# Fitting an antibody to a heavy-metal-associated domain

A tryptophan sits on a strand at this binding site, offering an antibody both a broad aromatic side chain and a backbone to hydrogen-bond with. The target is a heavy-metal-associated domain-containing protein from Nafulsella turpanensis, and the binder is an antibody Fv with a heavy chain (HC) and a light chain (LC). Every structure and binding effect described here was computed, and none was measured.

Target sequence: MEQNVKTRKFKTDINCDSCVRNVMPYLNSVSSVTSWNVDTTDKGKILTVHGTFKDEEVEQAVKDAGFIIRG

Starting design: VH: QVQLQESGPGLVKPSETLSLTCAVSGYSISSFQLLGWIRQPPGKGLEWIGSIYQQRITFYNPSLKSRVTISVDTSKNQFSLKLSSVTAADTAVYYCAGQTLSGKRFDNWGQGTLVTVSS VL: QSVLTQPPSVSAAPGQKVTISCSGSSSNIGKFPASWYQQLPGTAPKLLIYDNNKRPSGIPDRFSGSKSGTSATLGITGLQTGDEADYYCGTLDDNSDYVFGGGTKLEIK

Predicted starting complex, target first:
Amino acid sequence: MEQNVKTRKFKTDINCDSCVRNVMPYLNSVSSVTSWNVDTTDKGKILTVHGTFKDEEVEQAVKDAGFIIRG
Amino acid sequence: QVQLQESGPGLVKPSETLSLTCAVSGYSISSFQLLGWIRQPPGKGLEWIGSIYQQRITFYNPSLKSRVTISVDTSKNQFSLKLSSVTAADTAVYYCAGQTLSGKRFDNWGQGTLVTVSS
Amino acid sequence: QSVLTQPPSVSAAPGQKVTISCSGSSSNIGKFPASWYQQLPGTAPKLLIYDNNKRPSGIPDRFSGSKSGTSATLGITGLQTGDEADYYCGTLDDNSDYVFGGGTKLEIK
């Protein structure tokens, strides 16, 4: 069964370098995520995620870090 | 094939700054989720020095934090360690390392380079 | 003195099995996935286990990992003389710092 690599954009309240520092342990613990980034200068507050993840894995990691996320 | 290679002086005098560079080949340094430095004093265990995420967000071992700077030069595909005010206790093998995938820290390591701090 | 506590050494005969423990706390192993590293004599560490129990490509299935509460365990079965190495556990903590265990020397008799 071929795994589907995808890129998803999530709306979050992650909006600063301190926020990225706090979410990093949680997102970096999701082994199905290849990479992620947040542009903290962007008013849209978009978390971009690459990998073979299920959306729920990313959403749960962000929530566990104490941030709001919309699918 | 992804390769990391440390370079820098093998001998540093006390009170000076230890400065090392890690060259990355076979892979864009911008594609690493996270880059880090780890050291190992002779005959002892591994000690994490610090990491850098997306070329700017740094994480430093609290015991070293006042003396450590990690930076990235994407144009040279390299990243660096500076450790100021060194003493004999900073004598160690220094490894650069990277995490290419979330959850797989650290999945890539350099060969290591011995740095001796001696007067 | 390590935040993650490992036995200093373990030993066993070829063909047998061994476990190596890594004892942490609720702020590290209890919250974040554990990794294990193998360091053969004179070489750099190599990732052996990640995400508590997953193996990178190329790592044989006689290496296994598990986590219970605030402890992680590395299991090695079918011991071979080439397994003689130092083994380190590692994980994140609540402050986004990375921590290694003190290391365990595996001796094959």
């Amino acid at each position: 069964m071929e795994q589907n690599v995808k890129t998803r954009k999530f709306k979050t309240d992650i909006n600063c370098d301190s926020c990225v520092r706090n979410v990093m342990p949680y997102l970096n613990s999701v082994s199905s995520v290849t990479s992620w980034n947040v542009d903290t200068t962007d008013k849209g507050k978009i978390l971009t995620v690459h990998g073979t993840f299920k959306d729920e894995e990313v959403e749960q990691a962000v929530k566990d870090a104490g941030f709001i996320i919309r699918g | 094939q992804v390769q990391l290679q440390e370079s820098g002086p093998g001998l540093v005098k006390p009170s000076e700054t230890l400065s090392l560079t890690c060259a990355v080949s076979g892979y864009s340094i911008s594609s690493f989720q996270l880059l880090g430095w780890i050291r190992q004093p002779p005959g002892k265990g591994l000690e994490w020095i610090g990491s850098i995420y997306q070329q700017r967000i740094t994480f430093y071992n609290p015991s070293l934090k006042s003396r450590v700077t990690i930076s990235v030069d994407t144009s040279k595909n390299q990243f660096s360690l500076k450790l100021s005010s060194v003493t004999a206790a900073d004598t160690a093998v220094y490894y650069c390392a990277g995490q290419t995938l979330s959850g797989k820290r650290f999945d890539n390591w350099g060969q290591g380079t011995l740095v001796t701090v001696s007067s | 003195q390590s935040v993650l506590t490992q036995p200093p050494s373990v030993s066993a005969a070829p063909g047998q099995k061994v476990t190596i423990s890594c004892s942490g706390s609720s702020s590290n192993i209890g919250k974040f996935p554990a990794s294990w590293y193998q360091q053969l004599p004179g070489t750099a560490p190599k990732l052996l286990i990640y995400d508590n129990n997953k193996r990178p490509s190329g790592i044989p299935d006689r290496f296994s990992g598990s986590k219970s509460g605030t402890s992680a365990t590395l299991g090695i079965t079918g011991l071979q003389t080439g397994d003689e190495a130092d083994y380190y556990c590692g994980t994140l903590d609540d402050n986004s710092d990375y921590v290694f265990g003190g290391g365990t020397k595996l001796e094959i008799k």

Numbering runs sequentially along each chain, without an antibody numbering scheme. On the target, a helical stretch from D17 to S29 leads through a loop into the strand carrying T34, S35 and the tryptophan, W36. Initially, CDR-H2 spanned the start of that stretch and W36, CDR-H3 lay beside N28, V33 and T34, and the LC covered the region from P25 to S31.

A script chose the mutations, and each candidate was compared with the working design, meaning the best one so far.

## HC R56Y, S102E and R105V

HC R56 formed a salt bridge with target D17 and a hydrogen bond with T40. HC S102 paired backbones with target V33, while HC R105 grazed M24 and N28.

The predicted effect was negative, and the candidate could not be placed reliably on the target. Removing a salt bridge and putting an acid near target backbone carbonyls were both plausible costs.

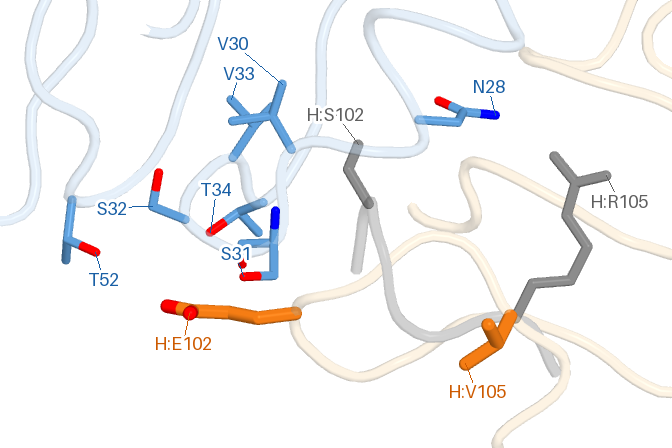
HC S102E and R105V overlaid on the earlier pose near target N28, V33 and T34, with old side chains gray, new ones orange and target residues blue. The close-ups each come from a single predicted structure, whose polar contacts are dashed; only those that persist from model to model count as bonds in the text.

## HC I57A and L101T, LC S96W

HC I57 rested against target D17, V20 and R21, and HC L101 against T34. LC S96 hydrogen-bonded to the target R21 backbone and touched P25.

This candidate was expected to reduce affinity sharply, and no dependable binding geometry emerged. Alanine probably left a gap along the helix, and tryptophan may have crowded a spot that had accommodated serine.

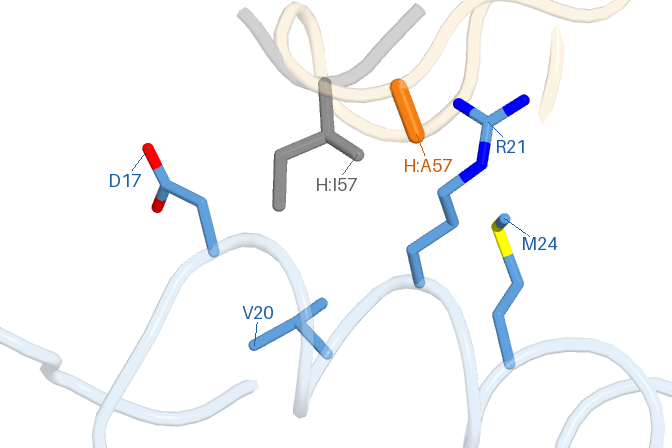
HC I57A beside target D17, V20, R21 and M24.

## HC Q33F and S102Q

HC Q33, in CDR-H1, touched target S35 and hydrogen-bonded to the W36 backbone. HC S102 lay against target V33.

The predicted effect was positive, and this became the working design. HC F33 packed against target S35 and W36. HC Q102 hydrogen-bonded to W36 and the backbones of L27, V30 and V33, and its own backbone paired with T34. A few contacts elsewhere lapsed, including HC G103's bond to target N28. Aromatic packing, the wider polar network, or both could have outweighed those losses.

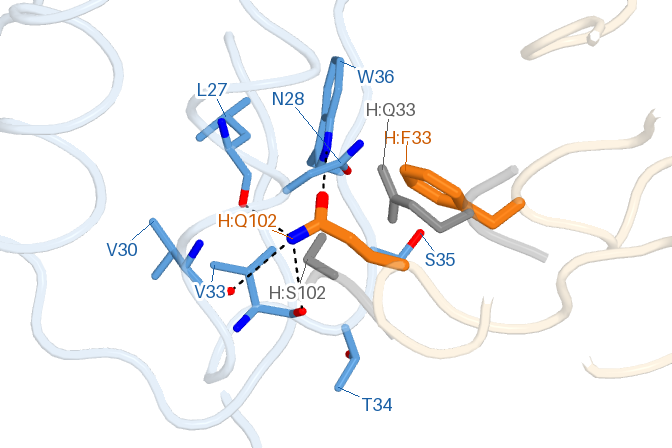
HC Q33F and S102Q with target L27, N28, V30, V33, T34, S35 and W36.

## HC F33R, LC D94S

HC F33 covered target S35 and W36, whereas LC D94 had no lasting contact.

Together the mutations were expected to reduce affinity greatly. HC R33 bonded to the target T34 backbone but left W36, and LC S94 only brushed Y26. HC Q102 also lost its backbone bonds with target V33 and T34, suggesting that arginine disturbed its neighbor while replacing the ring poorly.

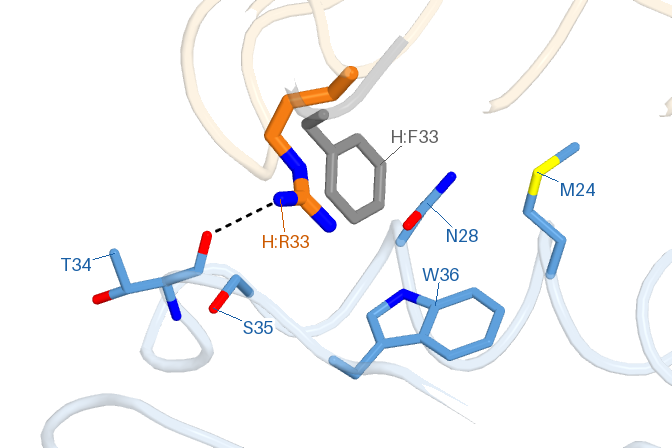
HC F33R near target N28, T34, S35 and W36.

## HC F33S, L34M and Q102E

HC F33 lay on the target strand and HC Q102 bonded along the adjoining loop. HC L34 no longer touched the target consistently.

Here the predicted effect was negative. HC S33 lost contact, HC M34 grazed target M24, and HC E102 made only faint contacts. Charged glutamate cannot donate hydrogen bonds to carbonyls as glutamine can, which may have compounded the missing ring.

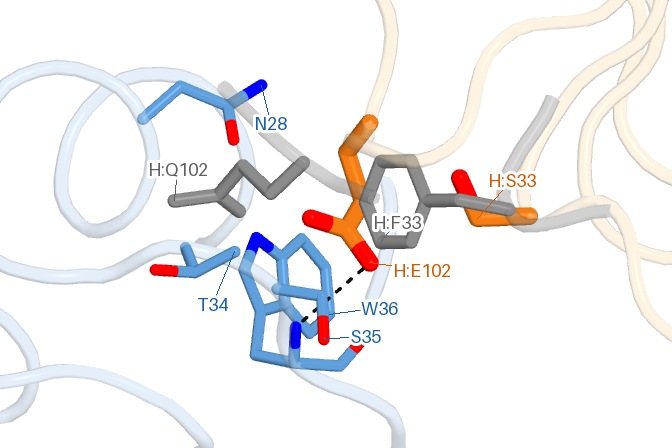
HC Q102E and F33S near target N28, T34, S35 and W36, with the old binder overlaid on the new pose.

## HC F33Q, R56S and I57F

These mutations replaced the HC ring against target W36, the arginine paired with D17, and the isoleucine on D17, V20 and R21.

The predicted effect was strongly negative. HC Q33 scarcely reached target T34, HC S56 made no stable contact, and HC F57 shifted to V20, R21 and M24. HC Y53 lost target V20, and HC Q102 lost bonds to V33 and W36. Both the helix and strand contacts appeared to suffer.

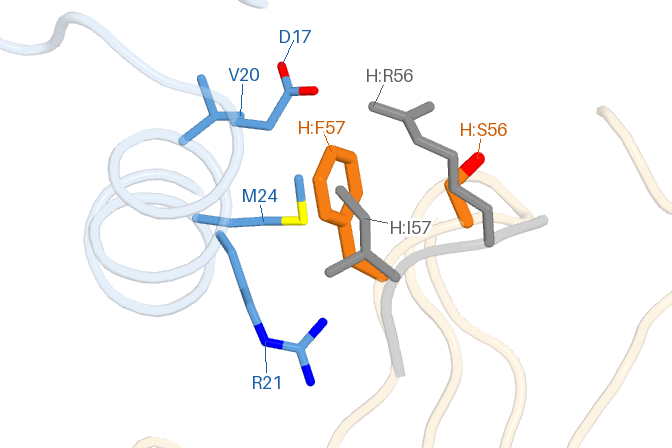
HC I57F and R56S near target D17, V20, R21 and M24, with the old binder overlaid on the new pose.

## HC R56A, LC S96R

HC R56 supplied the salt bridge to target D17, and LC S96 lightly touched R21 and P25.

A large loss of affinity was expected, and the candidate's placement was uncertain. It gave up a favorable charge pair and may have added repulsion between the new arginine and target R21.

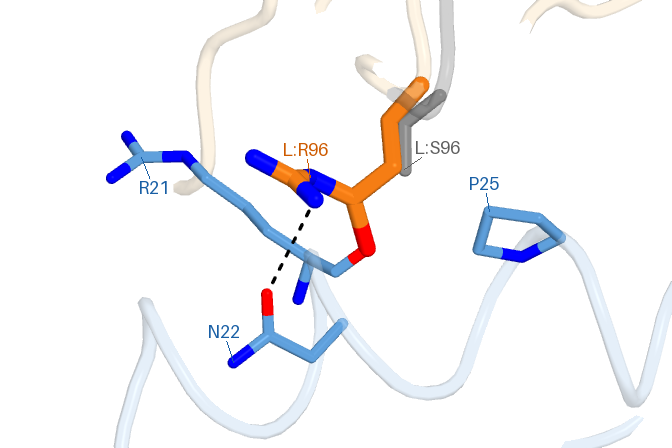
LC S96R beside target R21, N22 and P25.

## HC F33L, LC F32L

HC F33 sat against target S35 and W36, and LC F32, in CDR-L1, against P25 and S29.

Swapping both for leucine was expected to reduce affinity severely, with no trustworthy pose. Leucine is still hydrophobic, so ring size or flatness probably mattered at one or both positions.

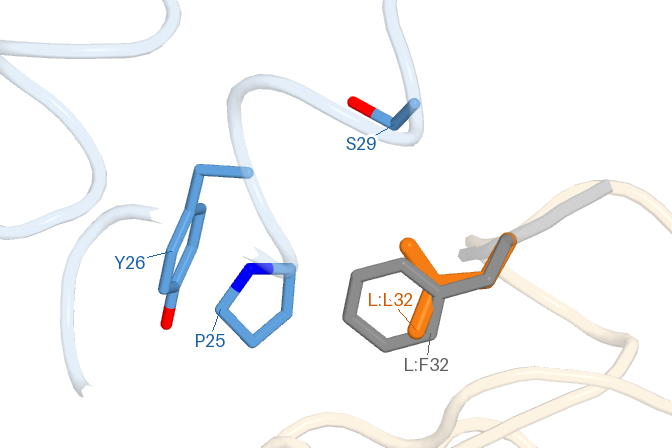
LC F32L overlaid on the earlier pose near target P25, Y26 and S29.

## HC L34T, LC P33V and D51H

HC L34 had no persistent contact. LC P33 only skimmed target N28, and LC D51, in CDR-L2, skimmed S31.

The trio was expected to enhance affinity and became the working design. LC V33 packed on target S29 and bonded to it through the backbone, plausibly using the amide hydrogen that proline lacks. LC H51 bonded to the target N28 backbone and packed on S31. HC Q102 gained a bond to that backbone too, while its W36 bond gave way to packing. HC T34 remained out of contact, so the LC changes offered the likelier explanation.

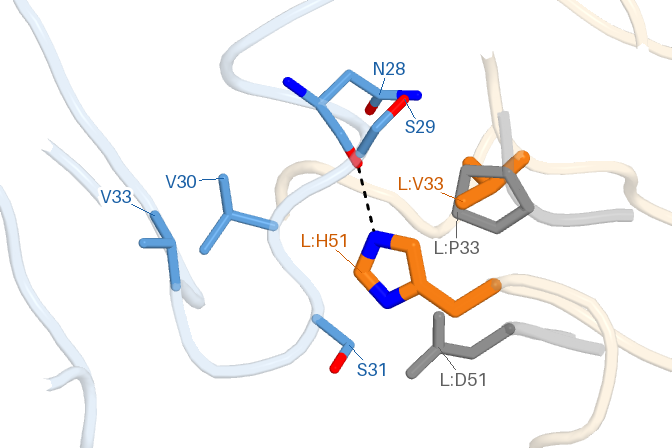
LC D51H and P33V with target N28, S29, V30, S31 and V33.

## HC R56G and L101F, LC S96P

HC R56 engaged target D17 and T40, HC L101 grazed T34, and LC S96 bonded to the R21 backbone.

The predicted effect was heavily negative, and the complex had no well-defined arrangement. Glycine and proline removed the side chains making those polar contacts and may also have reshaped their loops.

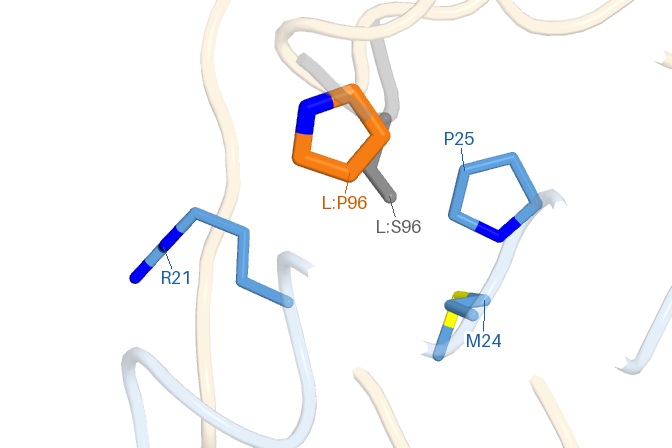
LC S96P overlaid on the earlier pose near target R21, M24 and P25.

## HC F33Q and K104M, LC H51D

HC F33 packed on target W36, LC H51 engaged N28 and S31, and HC K104 had no regular partner.

This combination was expected to reduce affinity. HC Q33 barely reached target W36, and HC M104 stayed clear. LC D51 kept target S31, but both it and HC Q102 lacked the bonds to the N28 backbone. Since aspartate is a poor partner for a carbonyl, this could have added to the weaker packing.

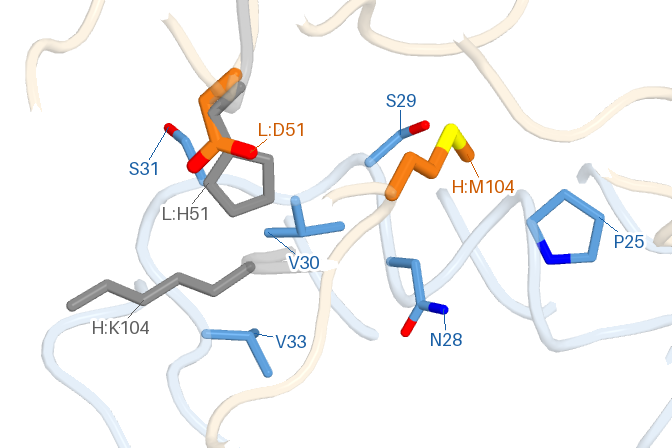
LC H51D and HC K104M near target P25, N28, S29 and S31.

## HC T58N and G103S

Both old residues bonded through their backbones, HC T58 to target R21 and HC G103 to N28.

The pair had a negative predicted effect. HC N58 preserved its bond, but HC S103 lost contact. HC Q102 and LC H51 also let go of the target N28 backbone, so glycine may have permitted a loop shape that supported its neighbors.

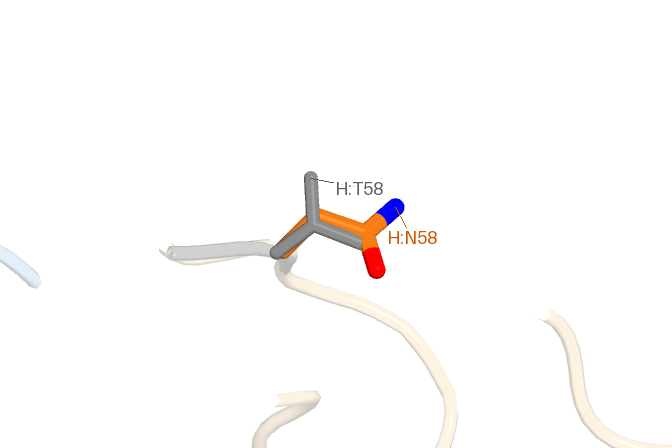
HC T58N, with no target residue close enough to be drawn.

## HC L101I, LC K31D

Both positions were peripheral, with HC L101 brushing target T34 and LC K31 brushing Y26 and S29.

Affinity was expected to be much reduced. HC I101 lost contact, and LC D31 only grazed target S29. HC F33 left target W36, and HC Q102 lost its bonds to L27 and N28. That suggested an indirect disturbance, since the mutated residues' own contacts did not explain so large a drop.

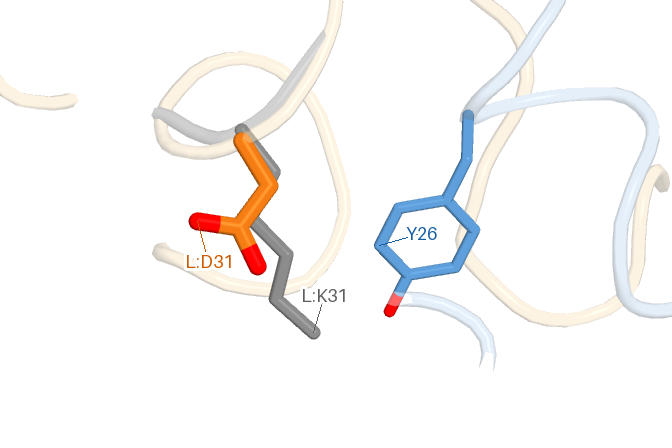
LC K31D beside target Y26.

## HC I57P, LC D93E

HC I57 packed against target D17 and V20, while LC D93 had a glancing contact with P25.

The predicted effect was decidedly negative, and no reliable pose was found. Proline may have distorted CDR-H2 and removed its helix packing, though the longer LC acid could also have contributed.

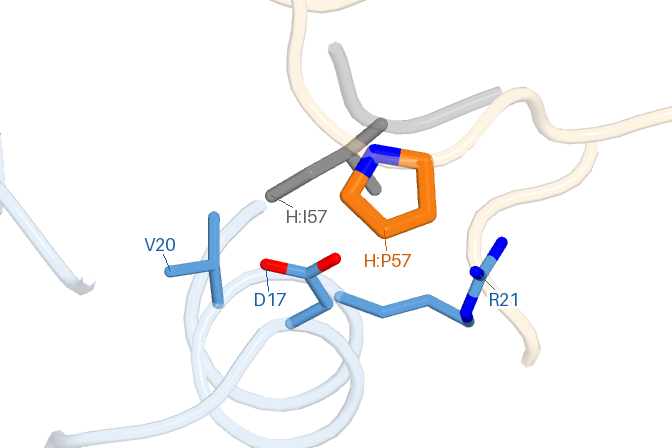
HC I57P overlaid on the earlier pose near target D17, V20 and R21.

## HC R56N, LC F32I

HC R56 reached target D17 and T40, and LC F32 covered P25 and Y26.

These mutations were expected to reduce affinity substantially. HC N56 touched nothing consistently, and LC I32 kept only target P25. Asparagine presumably lacked the needed reach and charge, and isoleucine the breadth to cover Y26.

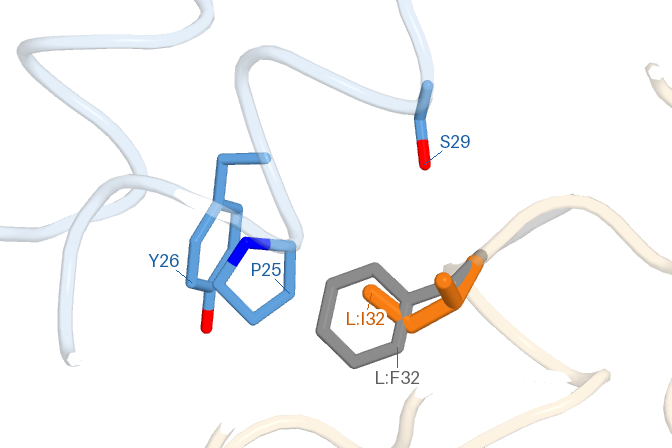
LC F32I with target P25, Y26 and S29.

## HC F59Y and Q102S

HC F59 packed on target R21 and M24. HC Q102 had extensive contacts from target L27 to W36.

The predicted effect was positive, making this the working design. HC Y59 kept the same partners. HC S102 bonded to target N28, V33 and T34, while HC F33 gained packing on N28 and HC L101 on T34. The smaller serine may have let its neighbors settle closer, although tyrosine's share could not be separated.

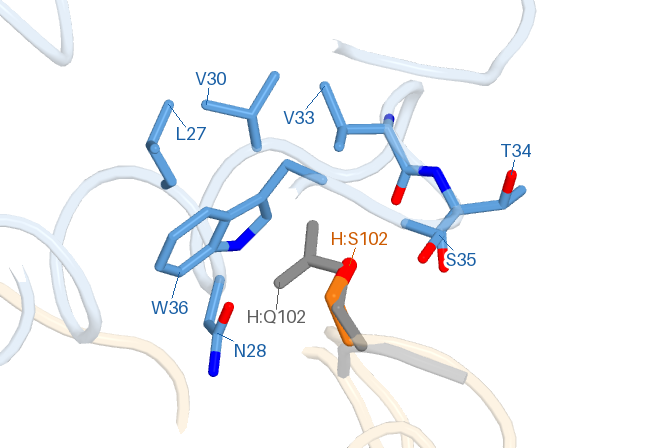
HC Q102S with target L27, N28, V30, V33, T34, S35 and W36.

## HC L101N and S102A

HC L101 packed on target T34, and HC S102 bonded through both its backbone and its hydroxyl.

The predicted effect was neutral, so the working design stayed. HC N101 still packed on target T34, and HC A102 kept the backbone bonds to N28 and T34. The serine hydroxyl therefore seemed dispensable, unless asparagine compensated for it.

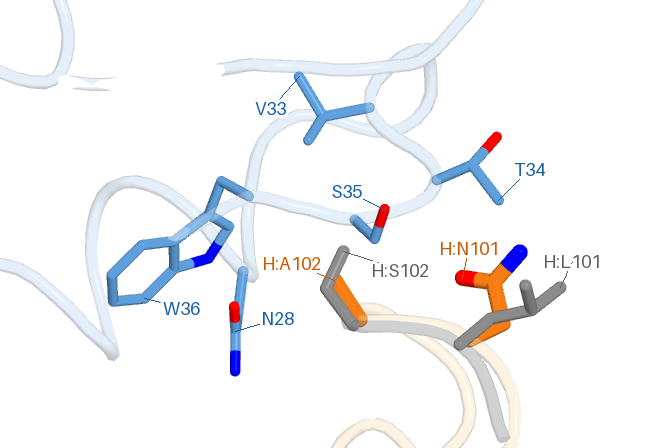
HC S102A and L101N near target N28, V33, T34, S35 and W36.

## What this target wants

The best design came from HC F59Y and Q102S. It differed from the start by HC Q33F, L34T and F59Y and LC P33V and D51H, with HC 102 back at serine. It had a confidently modelled interface and was expected to enhance affinity greatly over the start.

Final design: VH: QVQLQESGPGLVKPSETLSLTCAVSGYSISSFFTLGWIRQPPGKGLEWIGSIYQQRITYYNPSLKSRVTISVDTSKNQFSLKLSSVTAADTAVYYCAGQTLSGKRFDNWGQGTLVTVSS VL: QSVLTQPPSVSAAPGQKVTISCSGSSSNIGKFVASWYQQLPGTAPKLLIYHNNKRPSGIPDRFSGSKSGTSATLGITGLQTGDEADYYCGTLDDNSDYVFGGGTKLEIK

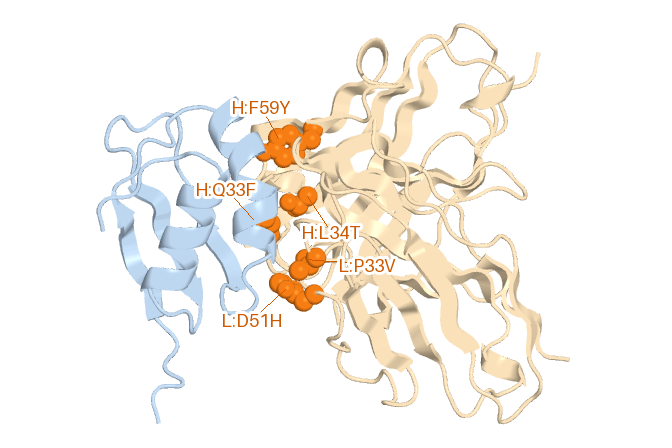
The final complex, with the target pale blue, the binder pale orange and side chains that differ from the start as orange spheres.

No mutation was tested alone, so these preferences are inferences. The predictions favored aromatic rings at HC 33 against target S35 and W36, at HC 59 against R21 and M24, and at LC 32 against P25 and Y26. HC Y53 and Q54, never varied, bonded to the target W36 backbone.

In CDR-H2, they favored isoleucine at HC 57 on target D17 and V20, and arginine at HC 56. Every candidate replacing that arginine fared worse, although the final model showed only its bond to target T40, without the D17 salt bridge.

Around target N28 to T34, the predictions favored backbone hydrogen bonding, with an uncharged residue at HC 102, glycine at HC 103, valine at LC 33 and histidine at LC 51. Serine suited LC 96, beside target R21.

Changes to avoid, on this evidence, were acids at HC 102 or LC 51, bulky residues or proline at HC 57 or LC 96, shrinking HC 57, and giving up the rings at HC 33 and LC 32.